# Shaping a nanobody against a bacterial immunity protein

The target is a contact-dependent growth inhibition system immunity protein from Kitasatospora herbaricolor, and the binder is a 126-residue nanobody.

Target sequence: MMEYLAASYFHQDYRLESDSPIGNLGRFLENEGAAAGQELLSEIQVILSCDMSESEIREIWIETYRSAYNPGVDGITNRKWMECMAAFLASHLDGL

Starting binder sequence: QVQLVESGGGLVQAGDSLRLSCAASGRISNRYLMAWFRQAPGKEREFVAAILWKGGLTYYADSVRGRFTISKDNAKNTVNLRMNSLKSEDTAIYYCAAFPVERFIYVDTIENSAYWGQGTQVTVSS

Here is the predicted structure of the unmutated complex.
Amino acid sequence: MMEYLAASYFHQDYRLESDSPIGNLGRFLENEGAAAGQELLSEIQVILSCDMSESEIREIWIETYRSAYNPGVDGITNRKWMECMAAFLASHLDGL
Amino acid sequence: QVQLVESGGGLVQAGDSLRLSCAASGRISNRYLMAWFRQAPGKEREFVAAILWKGGLTYYADSVRGRFTISKDNAKNTVNLRMNSLKSEDTAIYYCAAFPVERFIYVDTIENSAYWGQGTQVTVSS
Repeated sequence: MMEYLAASYFHQDYRLESDSPIGNLGRFLENEGAAAGQELLSEIQVILSCDMSESEIREIWIETYRSAYNPGVDGITNRKWMECMAAFLASHLDGL
Repeated sequence: QVQLVESGGGLVQAGDSLRLSCAASGRISNRYLMAWFRQAPGKEREFVAAILWKGGLTYYADSVRGRFTISKDNAKNTVNLRMNSLKSEDTAIYYCAAFPVERFIYVDTIENSAYWGQGTQVTVSS
């Protein structure tokens, strides 16, 4: 699911789709639905539960999934970005 | 409107533990983080820890991870910060805050988008 998120919502023109990166995640949840949101949240929680370095998390988000959004432009780490996404998804998945 | 009141600050020795509490008046949205921030003399306010009100997922600044524990009590409408292995660098005014999860990405500039408590002083002597 995270590969699809990166390719479809964080492509090189992602700034035209929302005012913030969390706004792009909000569009993903609205368009793809709660089941896709829960799958994505589960994937993020696996990443956060692993003892990964910042460079390993960056490699997943930037290099493996080829996201055009670099969290560093907002002054945050890739770990912090994963945490922000997890908090947003967990708060908005009321249908669990 | 939510009002936040901190308690539990004080003077302690390095290596000691301390527990802060934050009482919220009014209902906290399931889409909010409850958080602790701190401001040391001559420094900017910095994020310490947060807890998602729905479900209780927790987040920590790197400087406190493994030493501090944030928790909540839904019945008392409170958030707690247990601070273990305190260091002189932990000396600060600690603020309770509440903000929408969408603002977590901007946590370093959150001030106008959050509800704030008045703060409680924590002093760690060496």

The target site is largely helical. It includes nonpolar residues (Pro21, Ile22, Ile76, Trp81, Cys84, Ala87, Phe88, Ala90) and polar or charged ones (Asp74, Lys80, Glu83, Ser91, His92, Asp94). Numbering runs sequentially along each chain and follows no antibody scheme.

All structures and binding effects here are computed estimates, not measurements. Each candidate is built from, and compared with, the best design so far, called the baseline.

## Candidate 1

The predicted affinity of the variant with p.Leu57Asn in CDR2 and p.Tyr106Arg in CDR3 comes out behind the baseline. Neither design can be placed reliably on the target, so contacts cannot explain the loss. Both substitutions are dropped.

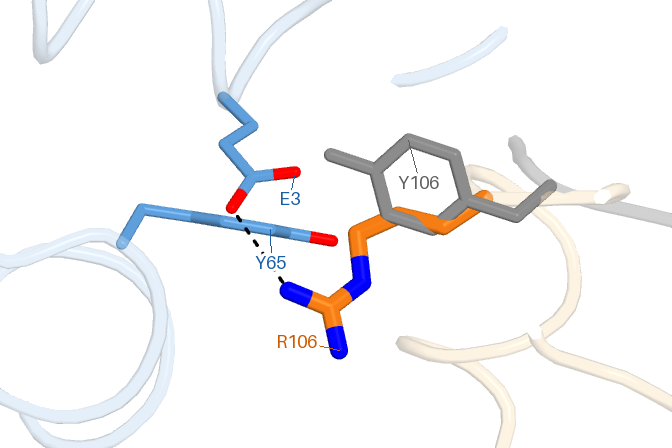
Binder p.Tyr106Arg with target Glu3 and Tyr65, the old binder overlaid on the new pose (old side chain gray, new orange, target blue). Each close-up shows one of several predicted models, with close polar atoms joined by dashes; the text counts only contacts that most of the models share.

## Candidate 2

Applied to CDR3, p.Ile105Met is predicted to benefit binding. A defined pose now emerges, with binder Met105 nestled among target Pro21, Ile22, Asp74, Ile76, Trp81 and Cys84. Flexible, unbranched methionine may fit this mostly hydrophobic pocket better than β-branched isoleucine. This becomes the baseline.

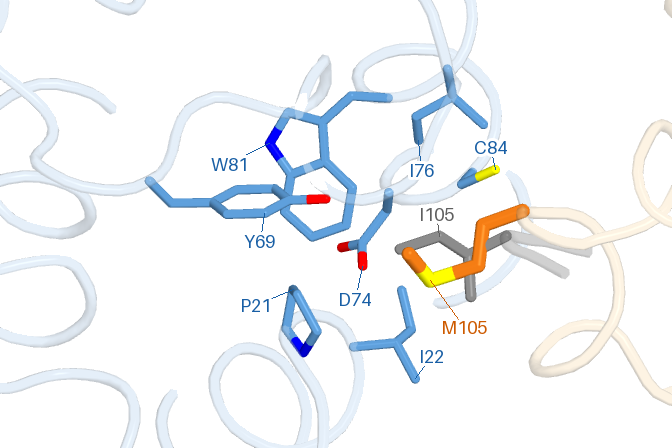
Binder p.Ile105Met among target Pro21, Ile22, Ile76, Trp81 and Cys84.

## Candidate 3

The CDR3 variant p.Tyr106Leu is modelled to bind far less strongly than the baseline. Binder Tyr106 only grazes target Ser20, yet leucine leaves the pose uncertain. So slight a contact does not explain the loss; perhaps the ring supports the loop's shape.

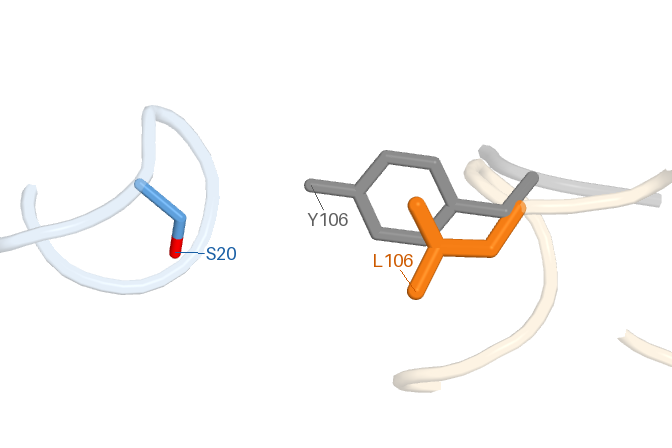
Binder p.Tyr106Leu beside target Ser20.

## Candidate 4

For p.Phe104Gln in CDR3, the computed result is much weaker binding. Binder Phe104 rests against target Lys80, Glu83 and Cys84, whereas the glutamine variant has no dependable placement. Even charged side chains have nonpolar stems, which a ring probably covers better than an amide.

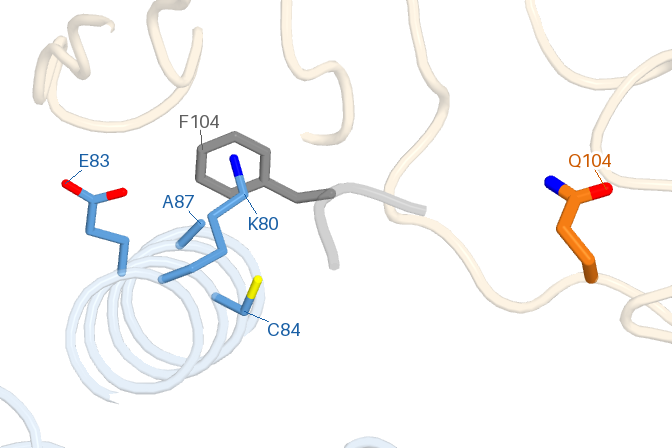
Binder p.Phe104Gln overlaid on the earlier pose, with target Lys80, Glu83 and Cys84.

## Candidate 5

The prediction for p.Val107Gln in CDR3 is probably a large loss in affinity. Binder Val107 merely brushes target Lys80, but with glutamine the pose is unresolved. That contact explains little, and an effect on loop conformation is possible.

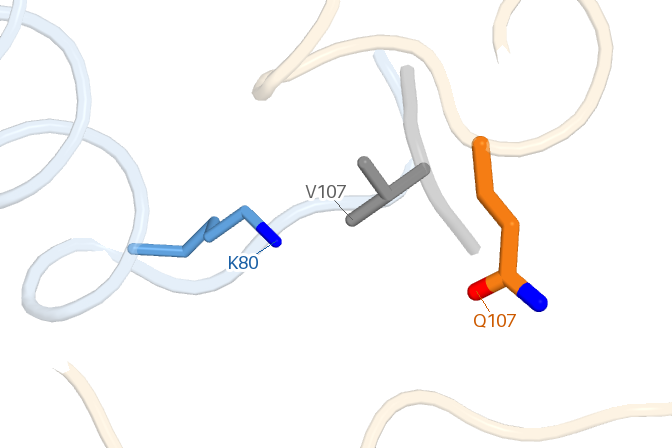
Binder p.Val107Gln beside target Lys80.

## Candidate 6

Set against the baseline, the predicted affinity of p.Phe104Tyr comes out about even. Tyrosine keeps the ring's packing and adds hydrogen bonds to target Lys80 and Glu83. The cost of taking polar groups out of water may cancel their benefit. Binder Phe104 stays.

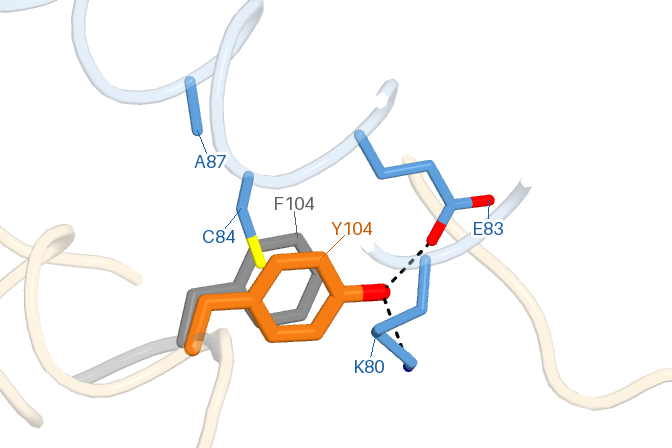
Binder p.Phe104Tyr with target Lys80, Glu83 and Cys84.

## Candidate 7

Applied together, p.Lys54Val in CDR2 and p.Met105Lys are predicted to be highly detrimental to binding. In the baseline, binder Lys54 contacts target Ser91 and forms a salt bridge with target Asp94, while binder Met105 occupies its pocket. The variant has no trustworthy pose. Burying a charge in that pocket is plausibly costly, but the two effects cannot be separated.

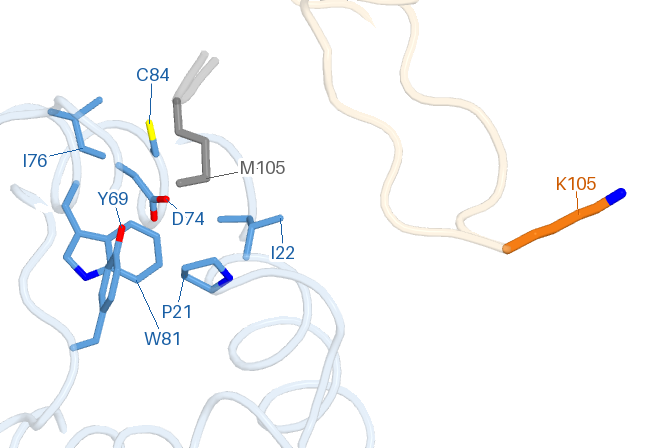
Binder p.Met105Lys overlaid on the earlier pose, with target Ile22, Asp74, Ile76 and Trp81.

## Candidate 8

The p.Leu57His variant is expected to bind about as strongly as the baseline and is not kept. Binder Leu57 skims target Gln45, Ala86 and Ala90; histidine keeps light contact with Gln45 and Ala90. The salt bridge from binder Lys54 to target Asp94 also disappears, suggesting that it contributes little.

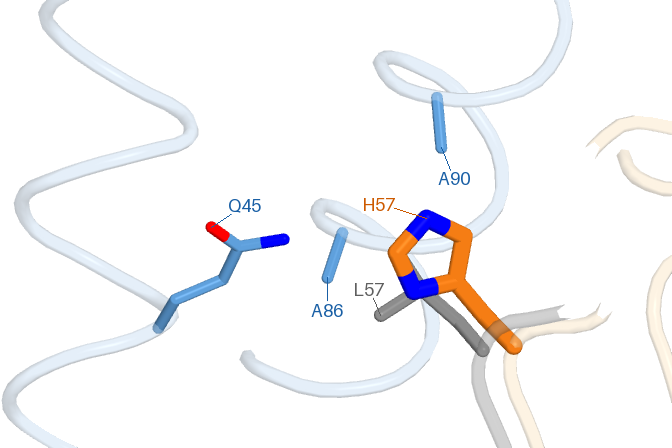
Binder p.Leu57His with target Gln45, Ala86 and Ala90.

## Candidate 9

For p.Val101Glu in CDR3, computation gives much weaker binding. Binder Val101 sits against target Ala87, Phe88 and Ser91, and glutamate leaves no clear pose. This largely nonpolar patch probably offers a carboxylate neither room nor a compensating charge.

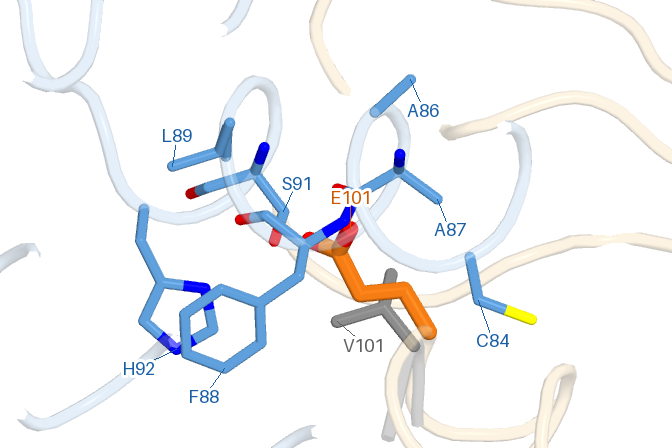
Binder p.Val101Glu overlaid on the earlier pose, with target Ala87, Phe88 and Ser91.

## Candidate 10

As modelled, p.Val101Ile probably brings a large loss in affinity. Isoleucine is hydrophobic and only one methylene larger, yet valine's fit against target Ala87, Phe88 and Ser91 gives way to an uncertain pose. Together with the glutamate result, this suggests a tight limit on size.

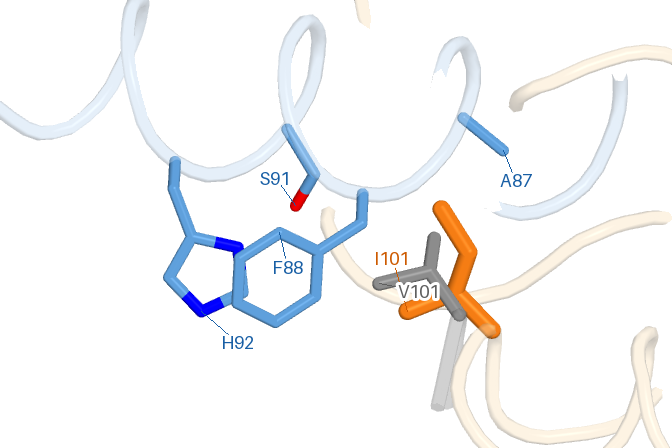
Binder p.Val101Ile with target Ala87, Phe88 and Ser91.

## Candidate 11

The computed affinity of the CDR2 variant p.Tyr59Leu comes out roughly level with the baseline. Binder Tyr59 lies against target Glu83 and Ala87 and hydrogen-bonds to the latter's backbone; leucine retains only the Glu83 contact. Other changes may compensate: binder Leu57 settles onto target Ala86 and Ala87, and binder Arg65 forms a salt bridge with target Glu83. The baseline keeps Tyr59.

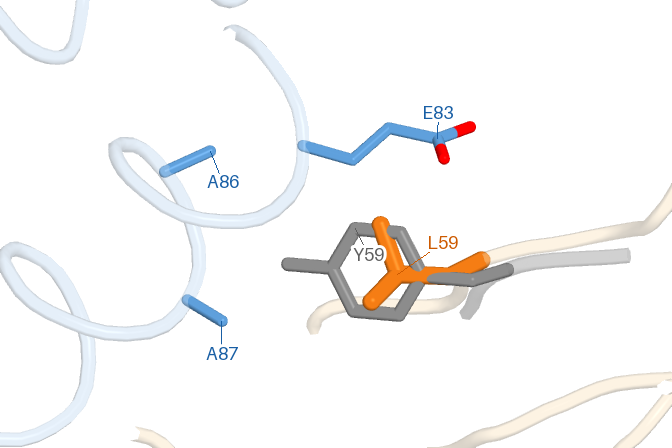
Binder p.Tyr59Leu with target Glu83, Ala86 and Ala87.

## Candidate 12

Applied to CDR1, p.Arg31His is predicted to be beneficial for binding. Arginine leans on target Ser91 and His92; histidine keeps the His92 contact and hydrogen-bonds to the Ser91 backbone. The compact ring may position that bond well enough to outweigh a lost contact between binder Val101 and target Ser91. His31 joins the baseline.

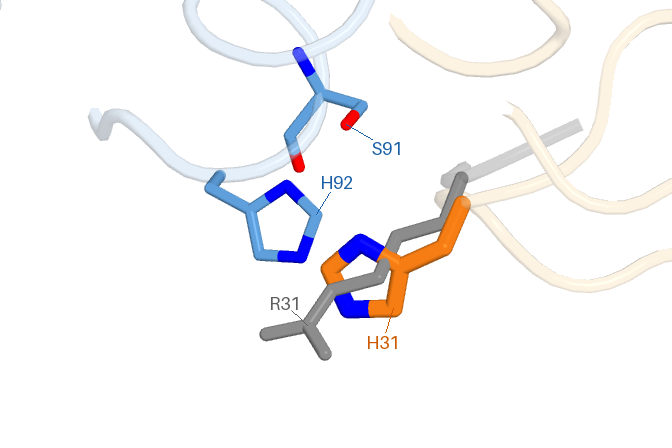
Binder p.Arg31His with target Ser91 and His92.

## Candidate 13

With p.Tyr59Leu and p.Phe104Asn, the variant is modelled to bind far less strongly than the baseline. The two original rings cover target Lys80, Glu83, Cys84 and Ala87; without them, no reliable pose remains. Since p.Tyr59Leu alone is about neutral on the previous baseline, losing the ring at binder position 104 is the likelier cause.

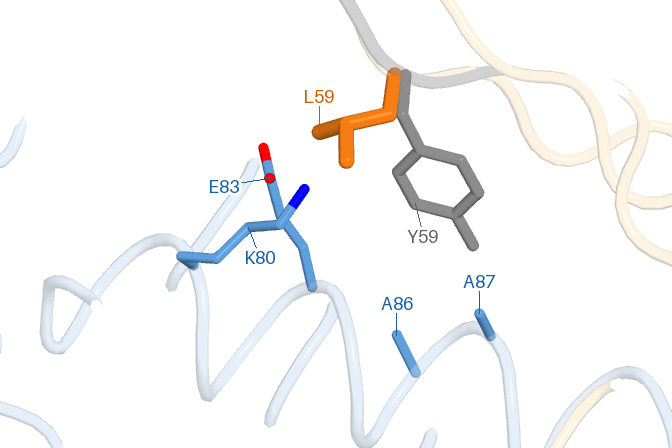
Binder p.Tyr59Leu overlaid on the earlier pose, with target Lys80, Glu83 and Ala87.

## Candidate 14

For p.Glu102His in CDR3, the computed outcome is much weaker binding. Binder Glu102 presses against target Ile22 and Phe88, while the histidine variant cannot be placed with confidence. Glutamate may use its slender carbon stem here, in a way that a rigid ring cannot copy.

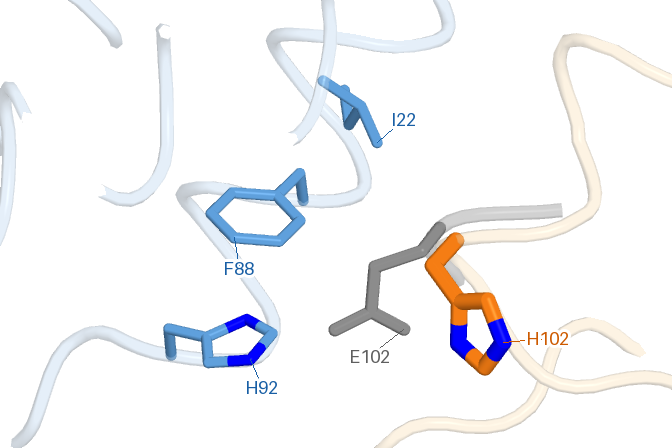
Binder p.Glu102His with target Ile22, Phe88 and His92.

## Candidate 15

The prediction for p.Leu33Phe in CDR1 with p.Ser113Glu in CDR3 is probably a gain in affinity. Binder Leu33 has no persistent target contact, whereas the larger Phe33 reaches target Ala87. Neither residue at binder position 113 engages the target consistently. Meanwhile, binder Lys54 and Tyr59 lose their hydrogen bonds to the backbones of target Ser91 and Ala87, respectively. Added nonpolar packing could explain the gain, but neither substitution is tested alone. Both are carried forward.

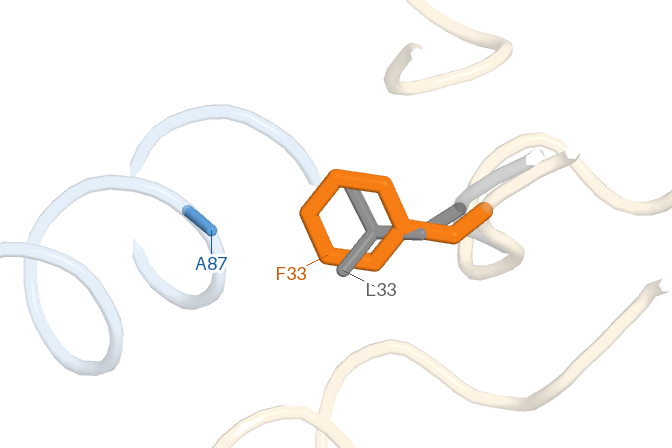
Binder p.Leu33Phe beside target Ala87.

## Candidate 16

Set against this baseline, the predicted affinity of p.Phe104Tyr comes out behind. Phenylalanine now contacts target Lys80 and Cys84; tyrosine adds packing with Glu83 and hydrogen bonds to Lys80 and Glu83. Binder Lys54 regains its bond to target Ser91 and binder Leu57 meets target Ala86 and Ala87, but binder Tyr59 leaves Ala87. These contacts do not readily explain the loss. Comparison with candidate 6 suggests that a substitution's effect depends on the surrounding sequence.

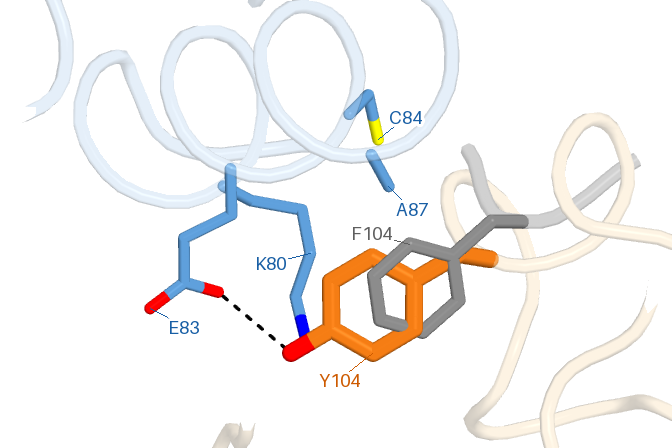
Binder p.Phe104Tyr with target Lys80, Glu83, Cys84 and Ala87.

## Candidate 17

Applied to CDR2, p.Gly56Asp is predicted to be about neutral for binding. Neither residue makes lasting contact with the target, which may explain the tolerance, although binder Tyr59 loses its contact with target Ala87. The baseline stands.

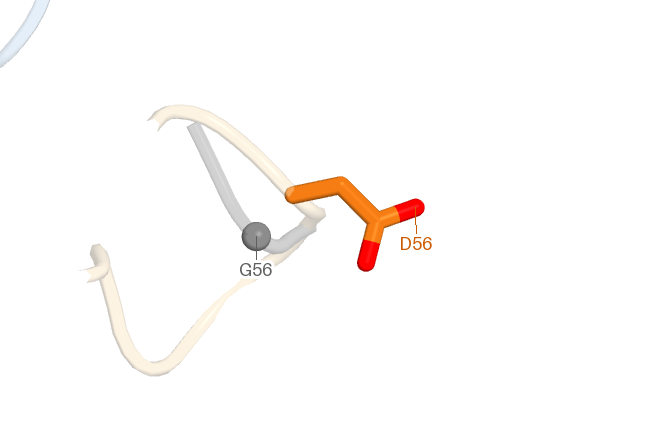
Binder p.Gly56Asp, with no target residue near enough to draw.

## The final design and what the target wants

The best design is candidate 15, carrying p.Arg31His, p.Leu33Phe, p.Ile105Met and p.Ser113Glu. It is predicted to bind far better than the start, with moderate confidence in the modelled interface.

Final binder sequence: QVQLVESGGGLVQAGDSLRLSCAASGRISNHYFMAWFRQAPGKEREFVAAILWKGGLTYYADSVRGRFTISKDNAKNTVNLRMNSLKSEDTAIYYCAAFPVERFMYVDTIENEAYWGQGTQVTVSS

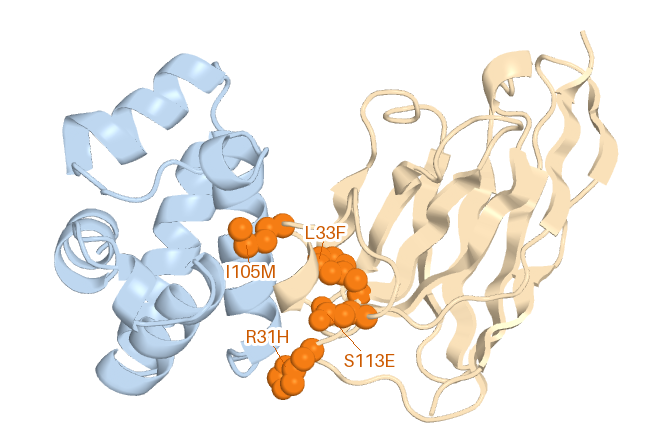
The final complex, with the target pale blue, the binder pale orange and the substituted side chains as orange spheres.

The predictions favor an interface carried by closely fitted CDR3 side chains. Binder position 105 suits flexible, nonpolar methionine in the pocket around target Ile22, Ile76 and Trp81. Binder position 104 calls for an aromatic ring, preferably phenylalanine, against target Lys80 and Cys84. Small Val101 and slender Glu102 of the binder both meet target Phe88.

The other loops add support. Binder His31 bonds to the backbone of target Ser91, and binder Lys54 to that of target Leu93. Binder Phe33, Leu52 and Tyr59 gather around target Ala87, though the evidence for Phe33 is shared with binder Glu113. Binder positions 56, 57 and 59 each tolerate the single substitution tested, without gain.

The predictions argue against enlarging binder Val101, putting histidine at 102, replacing the ring at 104 with an amide and, less certainly, placing a charge at 105. Binder Tyr106 and Val107 are best retained despite their faint contacts. Extra hydrogen bonds alone do not ensure better predicted binding: at this site, fit appears to matter more.